Scientist: The target is large ribosomal subunit protein bL17 from Prochlorococcus marinus: MRHQLRIPLLSKPADQRKALLRGLTTQLIREGRVTTTKARAKALRNEAERMISLAKDGSLASRRRAIGYIYDKKLVHSLFEKAKERYGDREGGYTRIVRTVSRKGDNAQMAIIELV

The starting binder is a nanobody: ELQLVESGGGLVQAGGSLTVSCAASGDIFSRYNVGWSRQAPGKERELVAEISSSGSTTYADTVKGRFTISRDNAKNTLYLQMNSLKPEDTAMYYCAAYRRPRYGLGYTHWGQGTQVTVSG

Backbone model:
């Protein structure tokens, strides 16, 4: 018997991961620091560094792409105003991941990811 | 902007004690949450201890009971007292400071590190 209701009322797992990652990336850029699982921190690094690279570029096209990813439009404006000043001397390496205490309930490997 | 400089590292025998310090300048230190992380060669950087702007502390399990973090806001200085040192504590120790910005982008300030080497 084939499952008839696989997806019509539920998001695909990949869509759920994308939404989570966009939310965490927005939080990281807003707060400068997020504690999450080690796996999520690695994925978050890629997305946050991509957003910072767009902000260093500073073109209208780059701004539109960043606005389309980050939920907070005012945050994007702040990022684009500050990126060249803060990160202009770097090529990548805009984040740092630090291992921290495992989560007690499931012993998940936890990390802090930070904007430098 | 906030500047951080670590000092006090050195060579110490196992079982010994050492204090490392982090001097802050260039902004209001008392507004920051501050902490220590360490990195040994070939290993990932790990949190050692943190102390919030309100004085709340957190320690890694591997150092709990042996290390004490403290801050002196009048002197703009963060301290880590390390007792009962083990060879496994050998690492570069980094000071970090962060706070939520009032406007704009958040980020963490880092020092250049101070080396602690525990022999024996």
């Amino acid at each position: 018997m084939r499952h008839q209701l696989r997806i019509p009322l539920l998001s695909k797992p990949a869509d759920q991961r994308k939404a989570l990652l966009r939310g965490l990336t927005t939080q990281l850029i807003r707060e400068g620091r997020v504690t999450t699982t080690k796996a999520r921190a690695k994925a978050l690094r890629n997305e946050a560094e991509r957003m910072i690279s767009l902000a260093k570029d500073g073109s209208l096209a780059s701004r539109r792409r960043a606005i389309g990813y980050i939920y907070d439009k005012k945050l994007v404006h702040s990022l684009f105003e500050k990126a060249k000043e803060r990160y202009g001397d770097r090529e990548g390496g805009y984040t740092r991941i630090v291992r921290t205490v495992s989560r007690k309930g499931d012993n998940a490997q936890m990390a802090i990811i930070e904007l430098v | 902007e906030l500047q951080l400089v670590e000092s006090g590292g050195g060579l110490v025998q196992a079982g010994g004690s050492l204090t490392v310090s982090c001097a802050a300048s260039g902004d209001i230190f008392s507004r920051y949450n501050v902490g220590w992380s360490r990195q040994a060669p070939g290993k990932e950087r790990e949190l050692v201890a943190e102390i919030s702007s309100s004085g709340s502390t957190t320690y890694a399990d591997t150092v709990k009971g042996r290390f004490t973090i403290s801050r002196d806001n009048a002197k703009n200085t963060l301290y880590l007292q390390m007792n009962s040192l083990k060879p496994e504590d050998t690492a570069m120790y980094y000071c970090a400071a962060y706070r939520r910005p009032r406007y704009g982008l958040g980020y963490t300030h880092w020092g250049q590190g101070t080396q602690v080497t525990v022999s024996g």

How does it sit?

Colleague: Numbering each chain sequentially, binder framework residues 44 to 47 lie along the target strand around Arg99. In CDR2, Glu50 pairs with target Arg33, while CDR3 reaches the helices and target Leu115. Every structure and outcome here is computed, not measured.

Scientist: Binder Pro101 grazes target Arg30, and Thr108 contacts target Glu114 and Leu115. Is P101E/T108M worse at binding than the start?

Colleague: Yes, it's predicted to be far worse. Met108 reaches target Arg33 but loses the backbone hydrogen bond to Leu115, possibly loosening the loop.

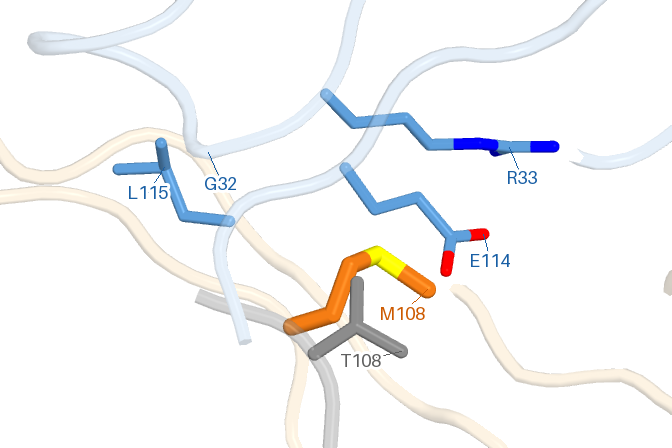
T108M beside target Arg33, Glu114 and Leu115, with the old side chain gray, the new orange and the target blue. Each close-up shows one of several predicted models, with close polar atoms joined by dashes; the text goes by what most predictions agree on, which may be fewer bonds.

Scientist: Binder Gly104 skims target Arg30 and Ser78, Leu105 meets target Leu79, Tyr107 meets target Arg86 and Leu115, and Thr108 lies against target Glu114. Does G104T/L105I/Y107W/T108Y sacrifice binding strength?

Colleague: Yes, predicted strength falls sharply. No reliable pose emerges, so contacts can't explain it.

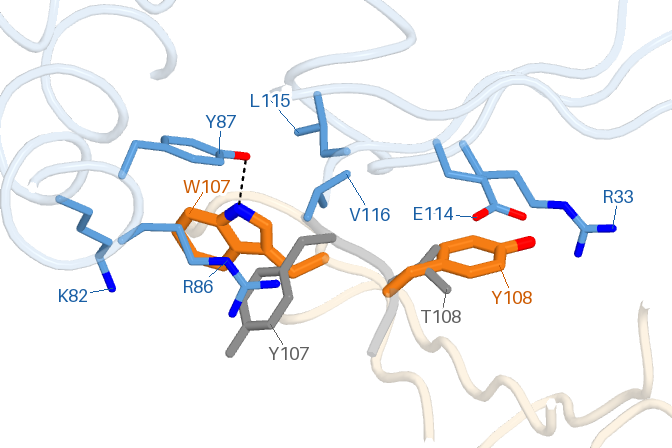
T108Y and Y107W near target Arg86, Glu114 and Leu115.

Scientist: Binder Tyr103 has no stable contact, and Leu105 touches target Leu79. Is the Y103D/L105F mutant a stronger binder?

Colleague: Yes, it's predicted to be stronger and becomes the running best. Phe105 nestles among target Leu79, Lys82, Arg86, Tyr87 and Leu115, bonding backbone to backbone with Ile29 and Arg30. Asp103 only brushes target Ser78. The ring probably fills that pocket better, though neither mutation is isolated.

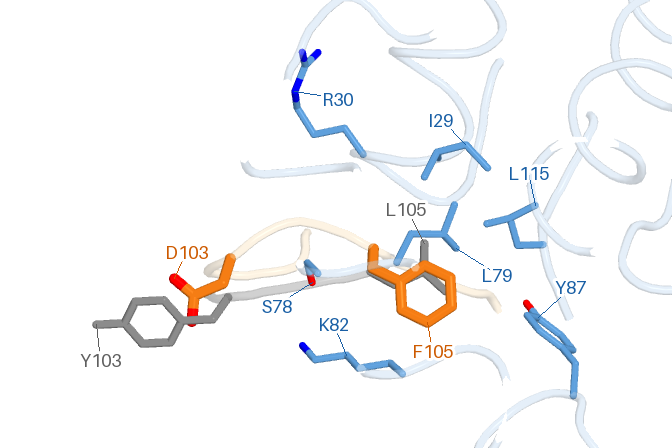
L105F and Y103D among target Ser78, Leu79, Lys82 and Tyr87.

Scientist: Binder Tyr107 now rests on target Arg86, Leu115 and Val116. Would Y107R be expected to raise or lower binding?

Colleague: Raise it, most likely, so it's kept. Arg107 lies against target Arg86 despite their like charges, and Asp103 gains a backbone hydrogen bond to target Ser78. The loop may settle better, but the contacts offer no clear explanation.

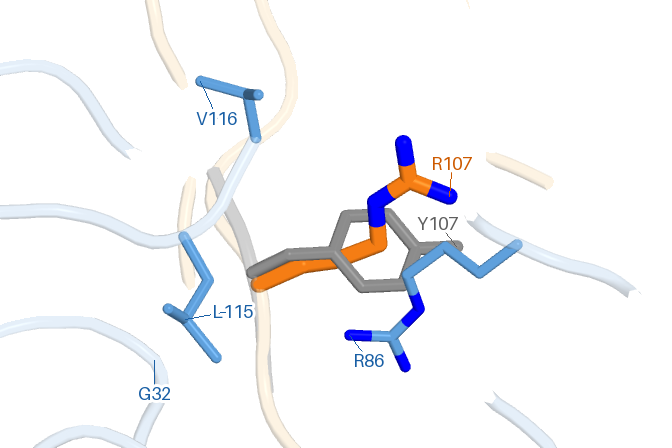
Y107R beside target Arg86, Leu115 and Val116.

Scientist: Binder Arg99 grazes target Glu31, and binder Arg100 forms a salt bridge with it. Is R99L/R100D/D103Y/F105L, which also reverts the pair facing target Ser78 and the pocket, worse than the running best?

Colleague: Yes, far worse in the prediction. The Glu31 bridge disappears, and Leu105 touches target Ile29, Arg30 and Ser78 instead of filling the pocket. Either loss could matter.

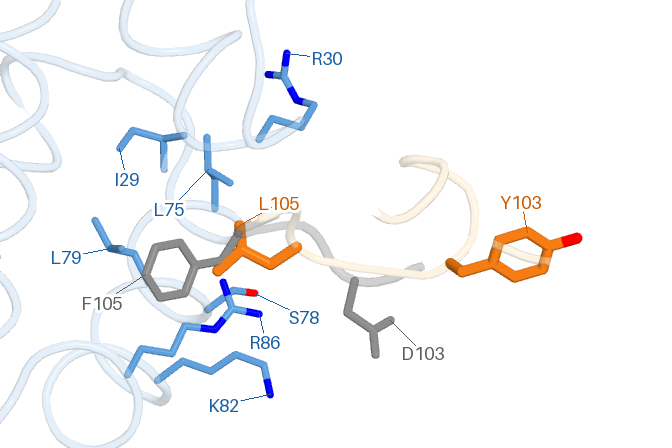
F105L and D103Y near target Ile29, Arg30 and Ser78.

Scientist: Does S54G/R99K/R100V/T108V sacrifice strength? Binder Ser54 has no steady partner, the arginines face target Glu31, and Thr108 contacts target Glu114 and Leu115.

Colleague: No, predicted strength improves slightly, and all four carry forward. Val100 rests against target Glu31, while Val108 keeps the backbone bond and adds contact with target Arg33. Gly54 and Lys99 make little or no contact. Nonpolar packing may offset the lost salt bridge.

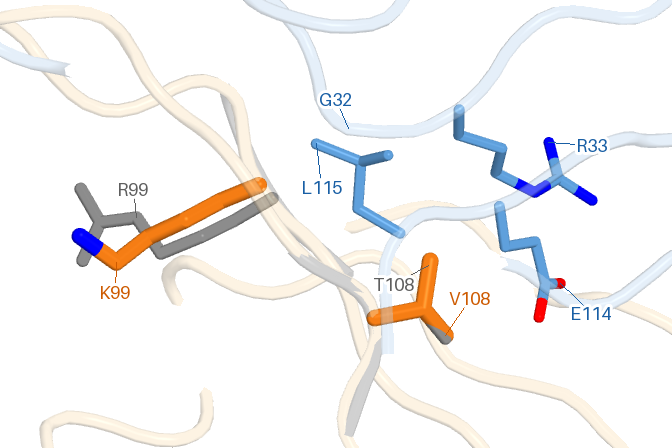
T108V and R99K, with target Arg33, Glu114 and Leu115.

Scientist: Binder Glu50 bridges to target Arg33. Is the E50D mutant stronger?

Colleague: No, it's modelled as equivalent, so Glu50 stays. Asp50 keeps the salt bridge, suggesting the shorter acid reaches well enough.

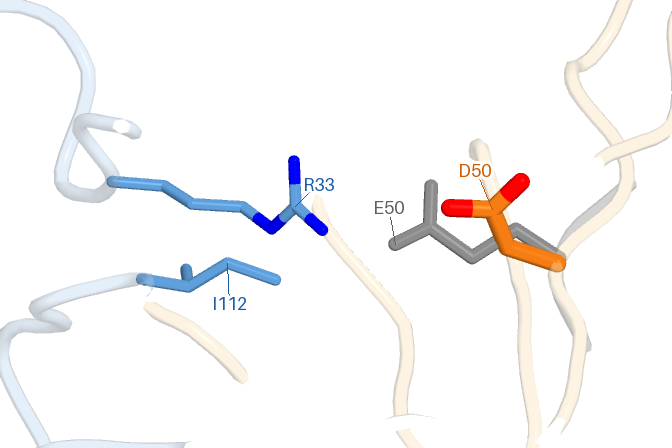
E50D near target Arg33 and Ile112.

Scientist: Binder Glu50 and Val108 both touch target Arg33. Would E50Y/V108I raise or lower predicted binding?

Colleague: Lower it, by a lot. Ile108 keeps valine's contacts, but Tyr50 hardly reaches target Arg33, and binder Tyr98 loses its hydrogen bond there. Removing the acid is the likelier cause.

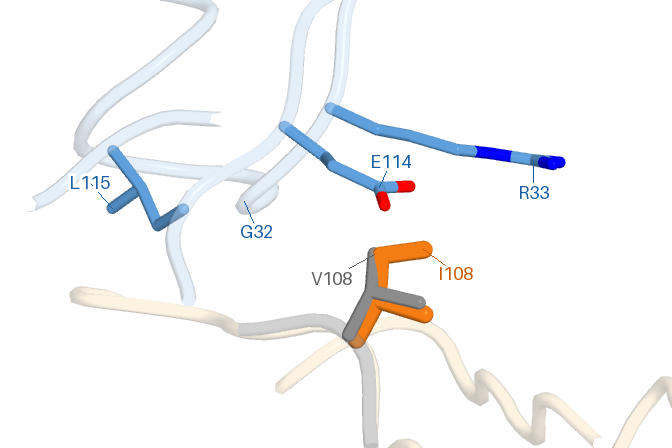
V108I beside target Arg33, Glu114 and Leu115.

Scientist: Binder Arg107 lies on target Arg86 and Val116, and Val108 on target Arg33 and Glu114. Is R107I/V108T worse at binding?

Colleague: Yes, it's computed to be much worse. The Val116 and Arg33 contacts go, as do Phe105's backbone bonds to target Ile29 and Arg30. The disturbance seems to spread along the loop.

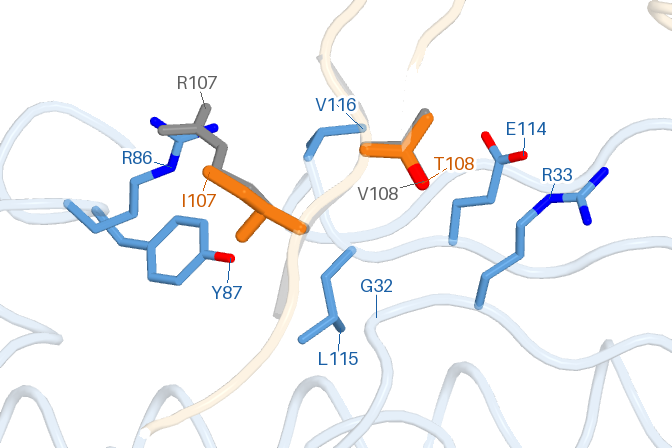
V108T and R107I near target Arg33, Arg86 and Val116.

Scientist: Binder Phe105 fills the pocket, and Gly106 bonds through its backbone to target Ile29, Arg30 and Arg86. Does F105Y/G106L sacrifice strength?

Colleague: Yes, a large loss is predicted, with no trustworthy pose. Perhaps this snug turn lacks room for a hydroxyl or a side chain replacing glycine, but that is conjecture.

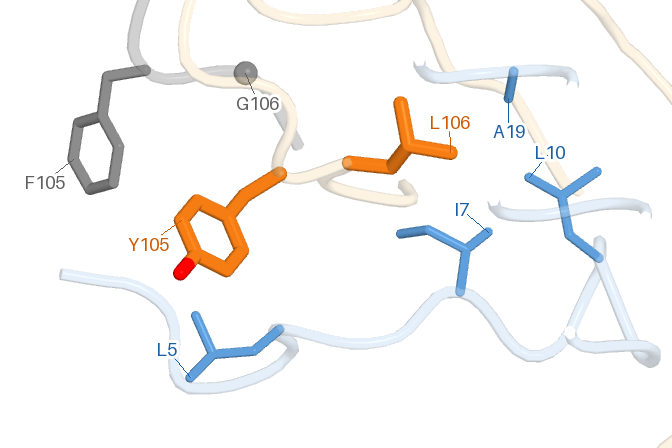
F105Y and G106L, with the old binder laid onto the new pose, near target Leu5, Ile7, Leu10 and Ala19.

Scientist: Binder Tyr98 and Val108 contact target Arg33, Lys99 skims target Glu31, and Asp103 bonds to target Ser78. Is Y98W/K99R/D103Y/V108T stronger than the running best?

Colleague: No, it's predicted to be weaker. Tyr103 gains target Glu81 and Lys82, but Trp98 lacks the hydrogen bond to target Arg33, and Phe105 loses its bonds to target Ile29 and Arg30. Those losses may outweigh the gains.

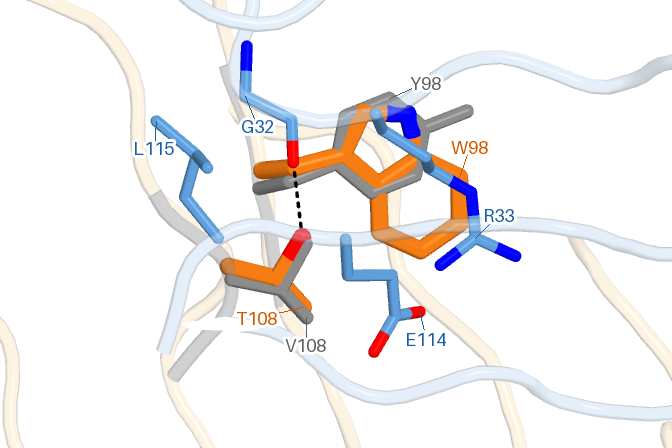
V108T and Y98W beside target Gly32, Arg33 and Glu114.

Scientist: Binder Lys99 only brushes target Glu31. Would K99Y be expected to raise or lower binding?

Colleague: Neither; it would likely be unchanged, so Lys99 stays. Tyr99 is just as peripheral, which probably explains the tolerance.

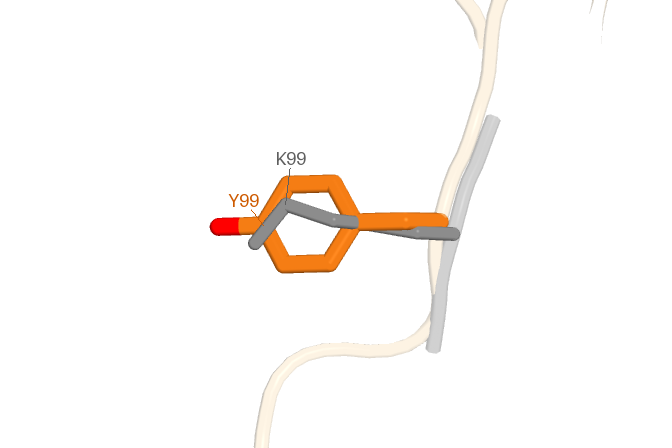
K99Y, with no target residue close enough to draw.

Scientist: Binder Gly104 lightly touches the helices, and Arg107 meets target Arg86 and Val116. Is G104D/R107W worse at binding?

Colleague: Yes, it's modelled as worse. Asp104 gains a salt bridge to target Lys82, and Trp107 adds target Leu115. Yet Phe105's bonds to target Ile29 and Arg30 vanish again, suggesting a displaced loop.

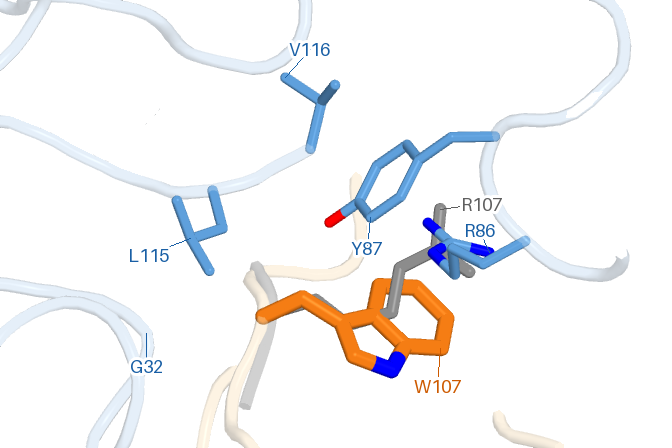
R107W near target Arg86, Leu115 and Val116.

Scientist: Binder Thr58 has no lasting contact. Does T58E sacrifice strength?

Colleague: No, predicted strength is preserved, presumably because Glu58 finds no partner either. Thr58 stays.

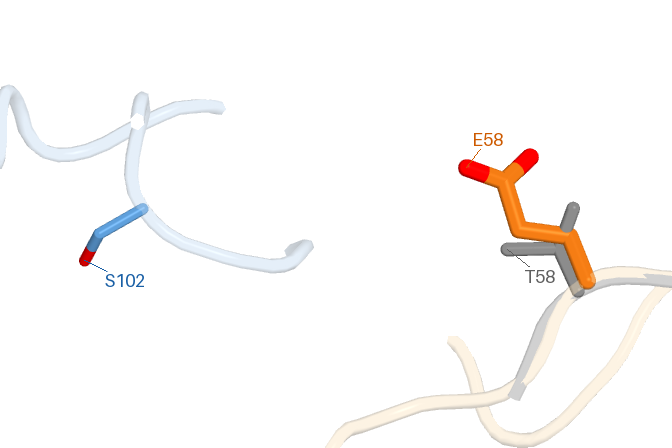
T58E near target Ser102.

Scientist: Binder Tyr98 bonds to target Arg33, Lys99 and Val100 face target Glu31, and Arg102 has no steady partner. Is Y98H/K99R/V100R/R102E stronger?

Colleague: No, it's predicted to be equivalent and isn't kept. His98 bonds to target Glu31's backbone instead, Arg100 restores the salt bridge, and Glu102 stays free. The exchanges may roughly cancel.

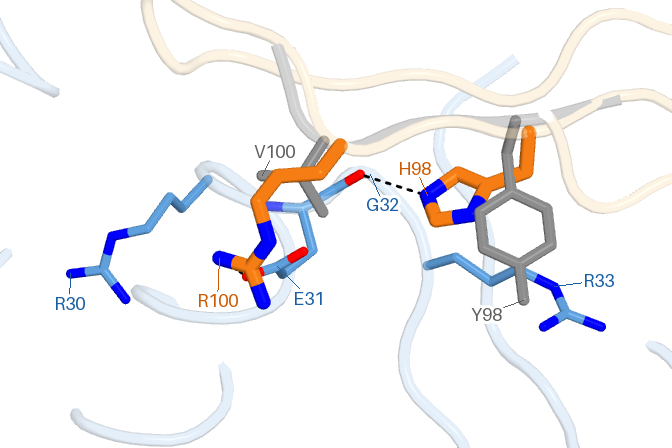
Y98H and V100R beside target Glu31 and Arg33.

Scientist: Which design comes out best overall?

Colleague: The one carrying S54G/R99K/R100V/Y103D/L105F/Y107R/T108V, predicted to bind far better than the start, with a confidently modelled interface: ELQLVESGGGLVQAGGSLTVSCAASGDIFSRYNVGWSRQAPGKERELVAEISSGGSTTYADTVKGRFTISRDNAKNTLYLQMNSLKPEDTAMYYCAAYKVPRDGFGRVHWGQGTQVTVSG

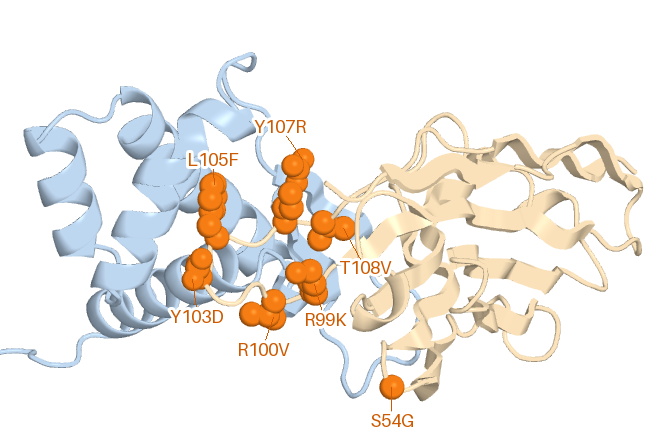
The final complex, with the target pale blue, the binder pale orange and side chains that differ from the start as orange spheres.

Scientist: What does this target want from a binder?

Colleague: The predictions favor phenylalanine at binder position 105, in the pocket by target Leu79 and Tyr87, followed by glycine, with both backbones bonded to target Ile29 and Arg30. They favor arginine over tyrosine at 107 and, more tentatively, valine at 108, bonded to target Leu115's backbone. Target Arg33 appears to want an acid at binder position 50, with a hydrogen-bonding ring nearby at 98. Framework residues 44 to 47 and Trp110 hold the target's strands, though they go untested.

Binder positions 58 and 99 look tolerant, and 100 accepts valine or arginine. The predictions disfavor removing the acid at 50, or adding bulk and contacts around 104 to 108 at the expense of the loop's backbone hydrogen bonds.